Interface changes in a minibinder designed against a TIGR00725 family protein

The binder covers a surface of the TIGR00725 family protein where strands, helices and loops meet. The binder has 78 residues, with two helices followed by an aspartate-rich tail. Every structure and ranking here comes from computation, not experiment.

Target sequence: MKYHVRRIIGVIGPSHPDEEIYRLAFRVGELVGLQGWITVTGGLGGVMEAAACGARSSKGITVGLLPGDDPTSCNSCIDIPIATGLGEMRNFLIVRASGALISVGLSPGTLIEMATAVRIGKPLVALGLETSLPIEVRRARSPEEAIEYLKGLWRTGK

Starting binder: DDDDDDKKARKLHKELKKWAKKFMKSFKKGGPSKSDYNKFVKASTKWIHFAIRFGLKLRDDDNDDDDDDDIDFDDIFQ

Predicted starting complex, target first:
């Protein structure tokens, strides 16, 4: 392989995480940035903010897909705010725009995005997931393990 | 930056909003329309691909090096 392809990684998770989930999301963002990959989130608070700020701390590019029409409604760590104006349909764009996704924690909104990723065949790895789900989801024990899994997907296939 | 890029972005966004609205209406009416879903997917791919590229262009004031990588949006949106 003679060229480098930049990856877009969607990071999803609760809007109101506990402290541990926030730290995991921040570390995920850091690692995505260190890979030279682009971080995509919904651009708002919680895990979305933690991942974006982690990625910014490692000089990664951050994209926020916002549900409303105001591009300034994003958290302070978004480089490229995109005001979709789609409301809840924006969650589908997060999944669609991503080459792979990392979920951190769980909420009803996160579960919808995870199920969407599984249904449309996007690679997905879950962190901080202790609950049994009626869908098959790859789980990682640490942010580092999640990143290594994704690197492995692309090392052999491209 | 270019006036043509702005016009294209707004046109693609308007089309995406149209098909998102039609798809949501079909979902609430007793099940999602496969035709409306496919049109929403196509419109979303076109617009979000353009919007990300345009956003990167506007932010790229510190790109002083030879660009050794391009983003392959076809691979990303598969």
């Amino acid at each position: 392989m003679k060229y480098h392809v930049r990856r877009i990684i969607g990071v999803i998770g609760p809007s109101h995480p506990d402290e541990e989930i926030y730290r995991l999301a921040f570390r995920v963002g850091e690692l995505v940035g260190l890979q030279g990959w682009i971080t995509v989130t919904g651009g708002l608070g919680g895990v979305m903010e933690a991942a974006a700020c982690g990625a910014r701390s490692s000089k990664g590019i951050t994209v926020g897909l916002l549900p409303g029409d105001d591009p300034t409604s994003c958290n302070s760590c978004i480089d490229i705010p995109i005001a979709t104006g789609l409301g809840e349909m924006r969650n589908f764009l997060i999944v669609r725009a991503s080459g792979a996704l990392i979920s951190v924690g769980l909420s009803p909104g996160t579960l919808i995005e995870m199920a969407t990723a599984v249904r449309i065949g996007k690679p997905l790895v879950a962190l901080g997931l202790e609950t049994s789900l009626p869908i098959e989801v790859r789980r990682a024990r640490s942010p580092e393990e999640a990143i290594e899994y994704l690197k492995g997907l692309w090392r052999t296939g491209k | 930056d270019d006036d043509d890029d702005d016009k294209k972005a707004r046109k693609l966004h308007k089309e995406l909003k149209k098909w998102a609205k039609k798809f949501m209406k079909s979902f609430k009416k007793g099940g999602p329309s496969k035709s409306d879903y496919n049109k929403f997917v196509k419109a979303s791919t076109k617009w979000i691909h353009f919007a990300i590229r345009f956003g990167l262009k506007l932010r790229d004031d510190d790109n002083d090096d030879d660009d050794d990588d391009d983003i392959d949006f076809d691979d990303i949106f598969q």

Each mutant is made from, and compared with, the best design so far, called the reference. The first reference is the starting binder, which cannot be placed reliably on the target.

H13N in the first helix, together with S44A in the second, ranks lower than the start. Neither design settles into a dependable position, so contacts cannot explain the drop.

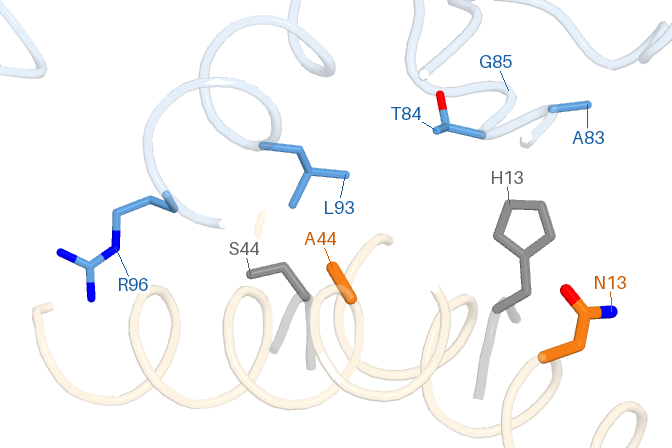
H13N and S44A near target A83, T84, G85, L93 and R96, with old side chains gray, new ones orange and target residues blue. Dashes in these pictures mark polar contacts in a single prediction; some don't hold up in repeat predictions, and the text doesn't count them.

L56V, in the second helix, ranks higher and becomes the reference. The binder now has a defined placement, with V56 against target I61. Valine is shorter than leucine and may fit this hydrophobic spot more easily, although there are no reliable earlier contacts for comparison.

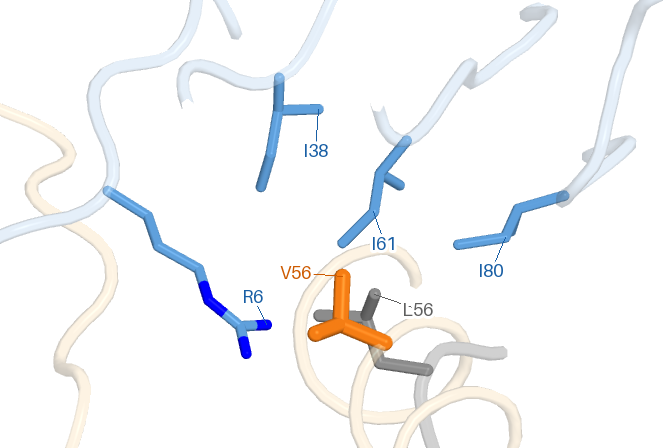
L56V with target R6, I38, I61 and I80.

R59L, further along that helix, leaves the ranking about level and is not kept. Arginine lies against target I61 and D79 and forms a salt bridge with the latter. Leucine keeps the packing and adds target I80 but gives up the bridge, while binder D69 loses contact with target R6. The gains and losses may cancel.

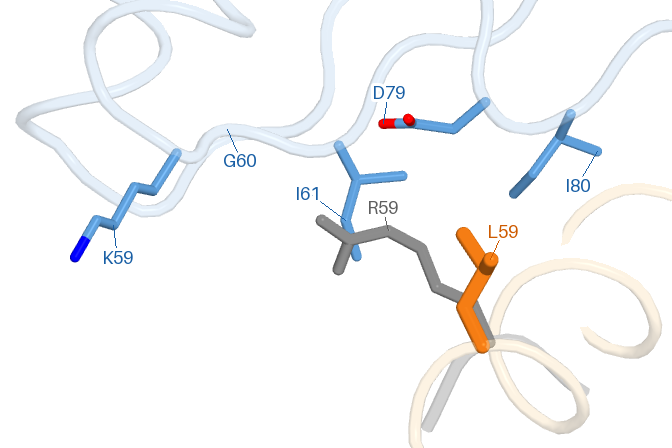
R59L with target K59, G60, I61, D79 and I80.

The mutant combining L16W and F40L, one change in each helix, ranks far lower. In the reference, L16 rests on target L86, and F40 on target M89 and F92. The mutant has no reliable placement. Tryptophan may crowd its site, or leucine may underfill the space left by the ring.

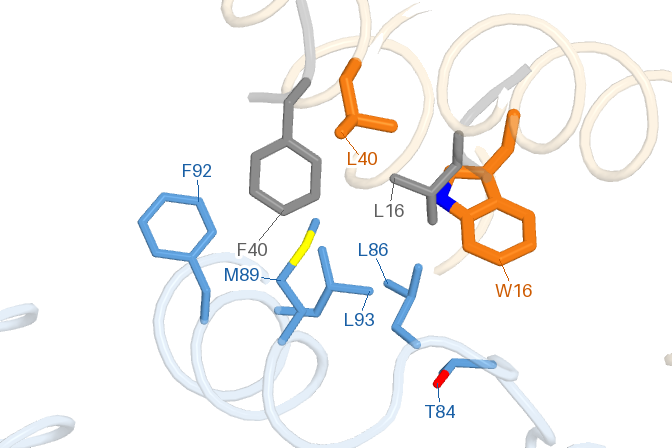
L16W and F40L with target T84, L86, M89, F92 and L93.

With I48V and R59F in the second helix, the design ranks higher, and both changes are carried forward. Position 48 keeps target L65 and A97 while exchanging I82 for L93. F59 loses the salt bridge but covers target I61, D79 and I80. Binder S44 also gains target F92, and binder H13 loses its packing on target T84. Leucine at 59 reaches the same residues without benefit, so the gain may come from the broader ring, from V48, or from both.

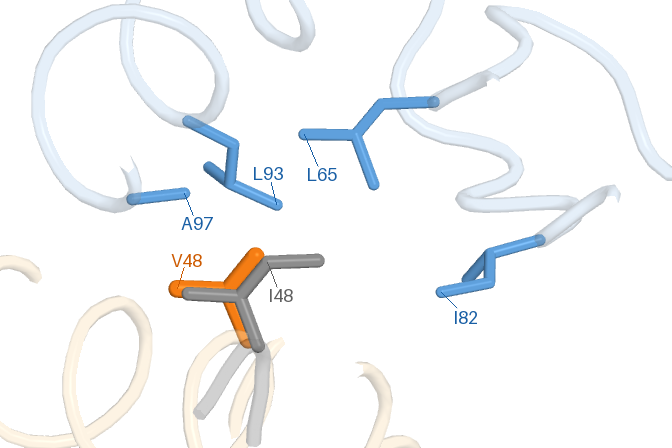
I48V with target L65, I82, L93 and A97.

A51K in the second helix, with D68E and D72K in the tail, ranks lower. K51 still meets target I82 but brings a charge to a hydrophobic contact, and position 68 stays unengaged. D72 had packed on target V5, formed a backbone hydrogen bond with R6 and paired with R7, whereas K72 only rests on target Y3. The backbone bond from binder D70 to target R6 also disappears amid other shifts. Reversing a charge beside these arginines plausibly displaces the tail.

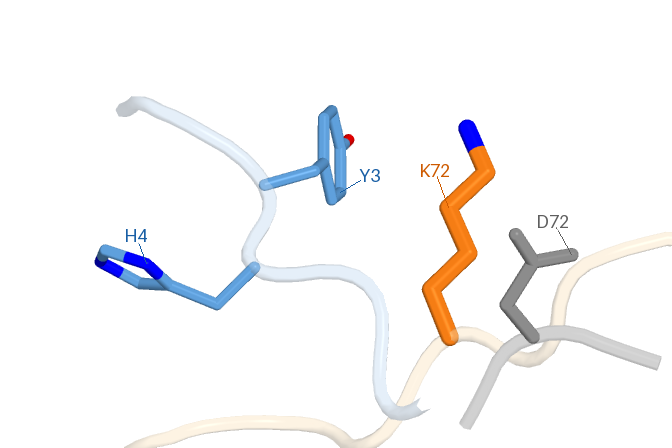
D72K with target Y3 and H4, the old binder overlaid on the new pose.

A far lower ranking follows V41P, D70T and D75H. Beforehand, V41 contacts target F92, D70 bonds to the backbone of target R6, and D75 has no lasting partner. Afterwards the binder cannot be positioned with confidence. Proline tends to break helices, making V41P in the second helix a likely cause, though it is not tested alone.

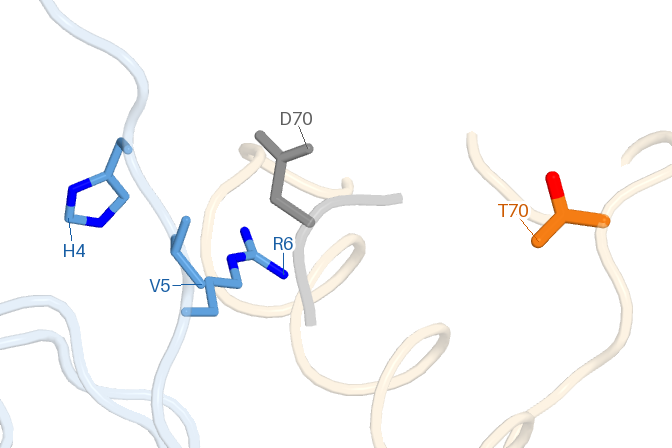
D70T with target H4, V5 and R6, the mutant overlaid on the earlier pose.

R53D in the second helix and D69V in the tail together rank far lower. Neither position holds a steady target contact before or after, yet the binder shifts. Its H49 gains a hydrogen bond to the backbone of target R96, while its S44, D70 and I71 lose target F92, R6 and I8, respectively. The effect appears indirect, perhaps through altered charge balance within the binder.

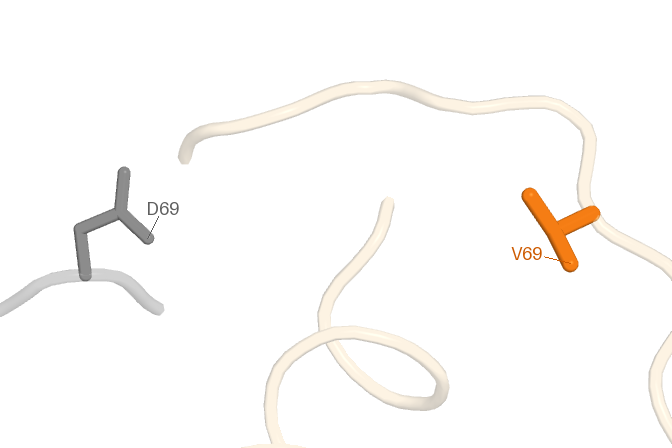
D69V with the old binder overlaid on the new pose and no target residue near enough to draw.

The mutant carrying K17E and F40Y ranks lower. K17, in the first helix, forms a salt bridge with target D69 that the like-charged glutamate cannot make. Y40 retains target M89 and F92 and adds a hydrogen bond to the M89 backbone. The lost bridge may outweigh that bond, or the hydroxyl may be costly to bury.

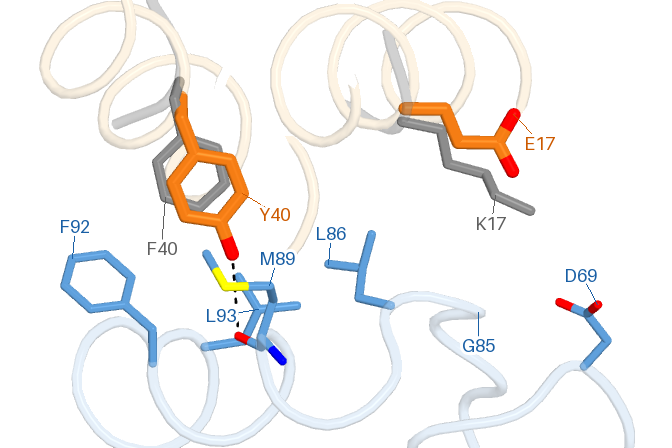
F40Y and K17E with target D69, G85, L86, M89, F92 and L93.

T45D, D69V and D70L rank higher as a set and give the new reference. In the second helix, T45 only grazes target R96, whereas D45 forms a salt bridge with it. In the tail, the previously unengaged position 69 now packs on target R6. L70 keeps the backbone bond to R6, adds one to target H4 and lies against target Y3, while binder D67 also reaches H4. Charge pairing and a better seated tail may both contribute. D69V is thus tolerated here, which casts suspicion on R53D in the earlier pairing.

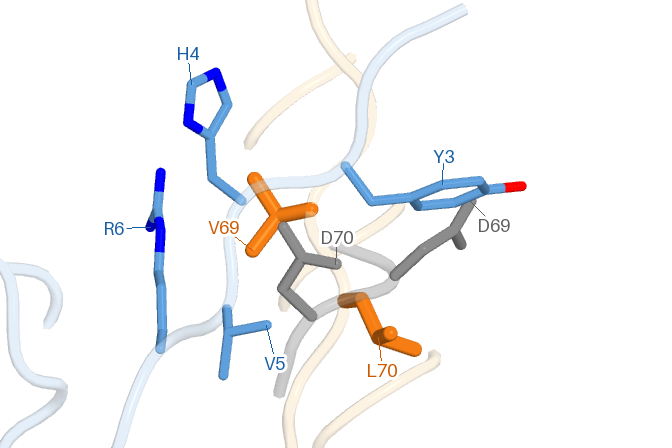
D70L and D69V with target Y3, H4, V5 and R6.

Two changes in the first helix, H13L and K21R, send the ranking far lower. H13 in the reference forms a hydrogen bond to the backbone of target T84. Leucine has no polar side-chain group and merely brushes target A83 and T84. Position 21 has no stable partner either way. Binder K17 gains target G85, but binder S44 and V48 lose target L93. The missing hydrogen bond is the most direct candidate for the decline.

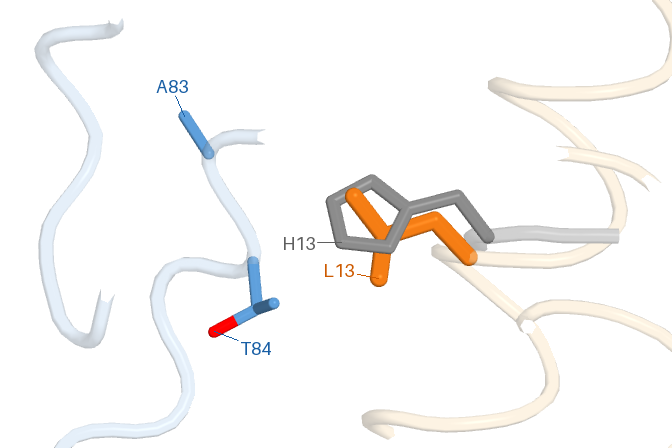
H13L with target A83 and T84.

F50Y alone ranks lower. Neither ring at this second-helix position makes a persistent contact with the target, so the contacts leave the result unexplained.

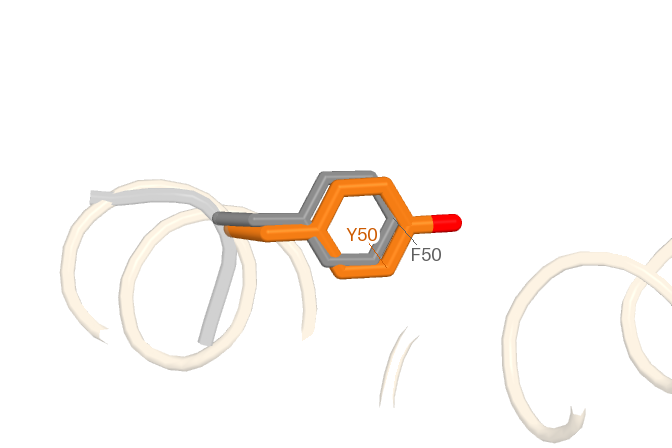
F50Y, with no target residue close enough to show.

F23L, A51V and D75K together rank about the same as the reference, which stays. In the first helix, L23 only skims target M89, where phenylalanine packed against it. V51 keeps target I82, and position 75 remains free. Binder I52 loses target I8, and binder D67 and L70 lose their contacts with target H4. These contacts may be dispensable, or their loss may be offset.

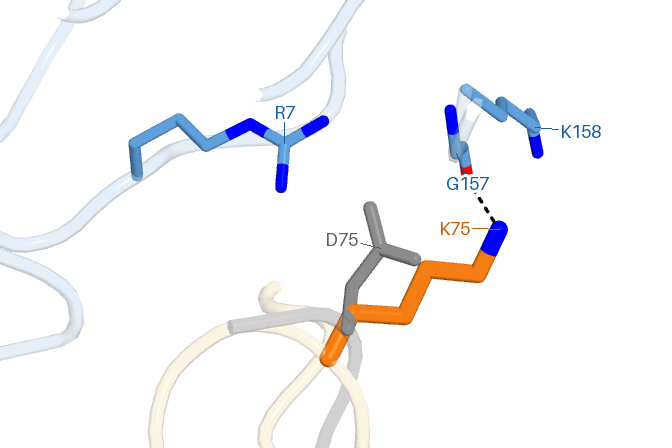
D75K with target R7, G157 and K158.

Combining K17W with H49S gives a lower rank. K17, which in this reference lightly touches target D69, G85 and L86, gives way to a ring resting on L86. Serine at 49 loses the histidine's slight contact with target R96 and A97. Binder I76 gains target I8, A97 and K122, but binder I52 leaves target I8 and V63, and binder D67 leaves target H4. The new contacts may not make up for a looser second helix.

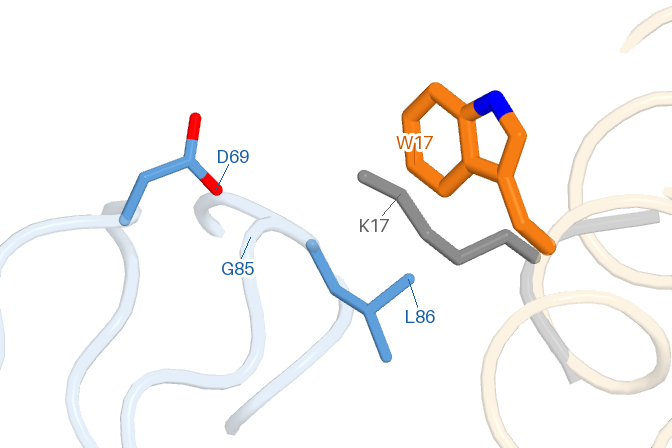
K17W with target D69, G85 and L86.

D60E with F73M ranks higher, and both changes are kept. At the end of the second helix, D60 scarcely reaches target R6 and I61. Glutamate, longer by one methylene, forms a salt bridge with R6 and packs on I61. In the tail, M73 gives up the phenylalanine's contact with target I8. Binder H49 gains packing and a hydrogen bond at target A97, and binder K17 gains target G85, while binder S44, I52 and D67 lose some packing. The longer reach of E60 is a plausible reason, though its effect is not separated from that of F73M.

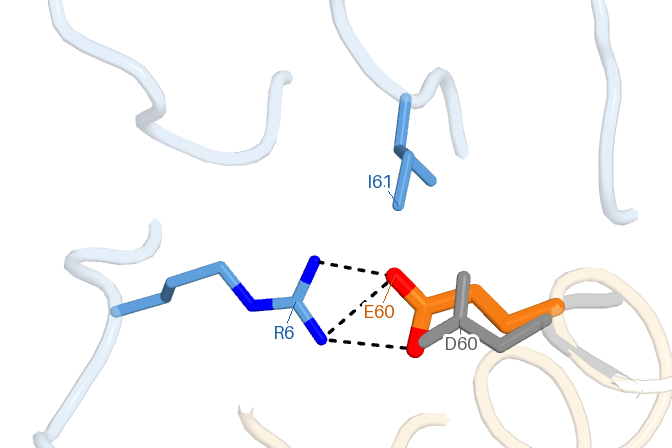
D60E with target R6 and I61.

H13L with the tail changes D64G and I71K ranks far lower. Leucine again removes the hydrogen bond to target T84 and retains only a glancing contact there. Positions 64 and 71 have no steady partner before or after. Binder L70 picks up target P71 and T72, binder M73 picks up target I80, and binder K17 loses target G85. Two large drops sharing H13L suggest that the histidine matters, although neither isolates it.

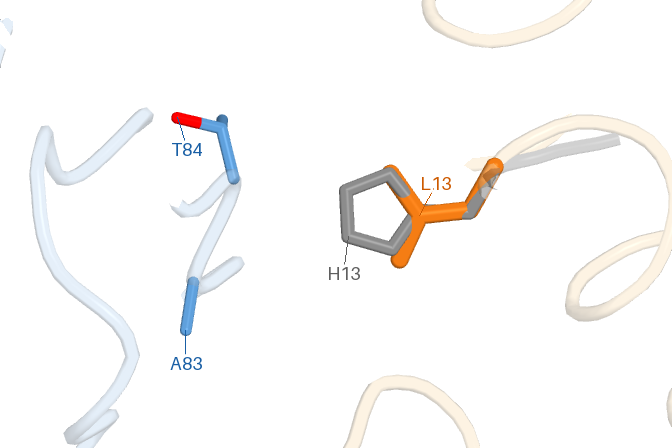
H13L beside target A83 and T84.

The best design is the reference established by D60E and F73M, which also carries T45D, I48V, L56V, R59F, D69V and D70L. It ranks far higher than the start, and its interface is predicted with confidence.

Final binder: DDDDDDKKARKLHKELKKWAKKFMKSFKKGGPSKSDYNKFVKASDKWVHFAIRFGVKLFEDDNDDDDDVLIDMDDIFQ

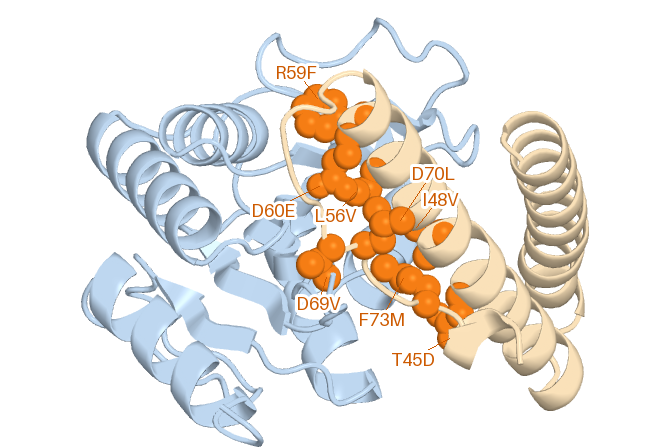
The final complex, with the target pale blue, the binder pale orange and side chains that differ from the start as orange spheres.

The predictions favor a hydrophobic face spanning both binder helices. Binder L16, A20, F23, M24, F40, V41 and S44 cover target L86, M89, F92 and L93. Binder W47, V48, A51 and I52 extend this face over target V63, L65, I82 and A97, and binder V56 and F59 cover target I61 and I80. Size appears to matter, with valine over leucine at 56 the only gain traced to a single change.

Around this face, the models favor matched polar groups: histidine at 13 and 49 for hydrogen bonds to the target backbone, lysine at 17 for target D69, aspartate at 45 for target R96, and glutamate at 60 for target R6. Hydrophobic residues at binder positions 69 and 70 appear to suit the target's N-terminal segment. Mostly on the evidence of combined changes, the predictions argue against replacing H13 or K17, pairing a bulkier residue at 16 with a smaller one at 40, placing proline in the second helix, introducing tyrosine at 50 or lysine at 51, and reversing the charge at 53 or 72.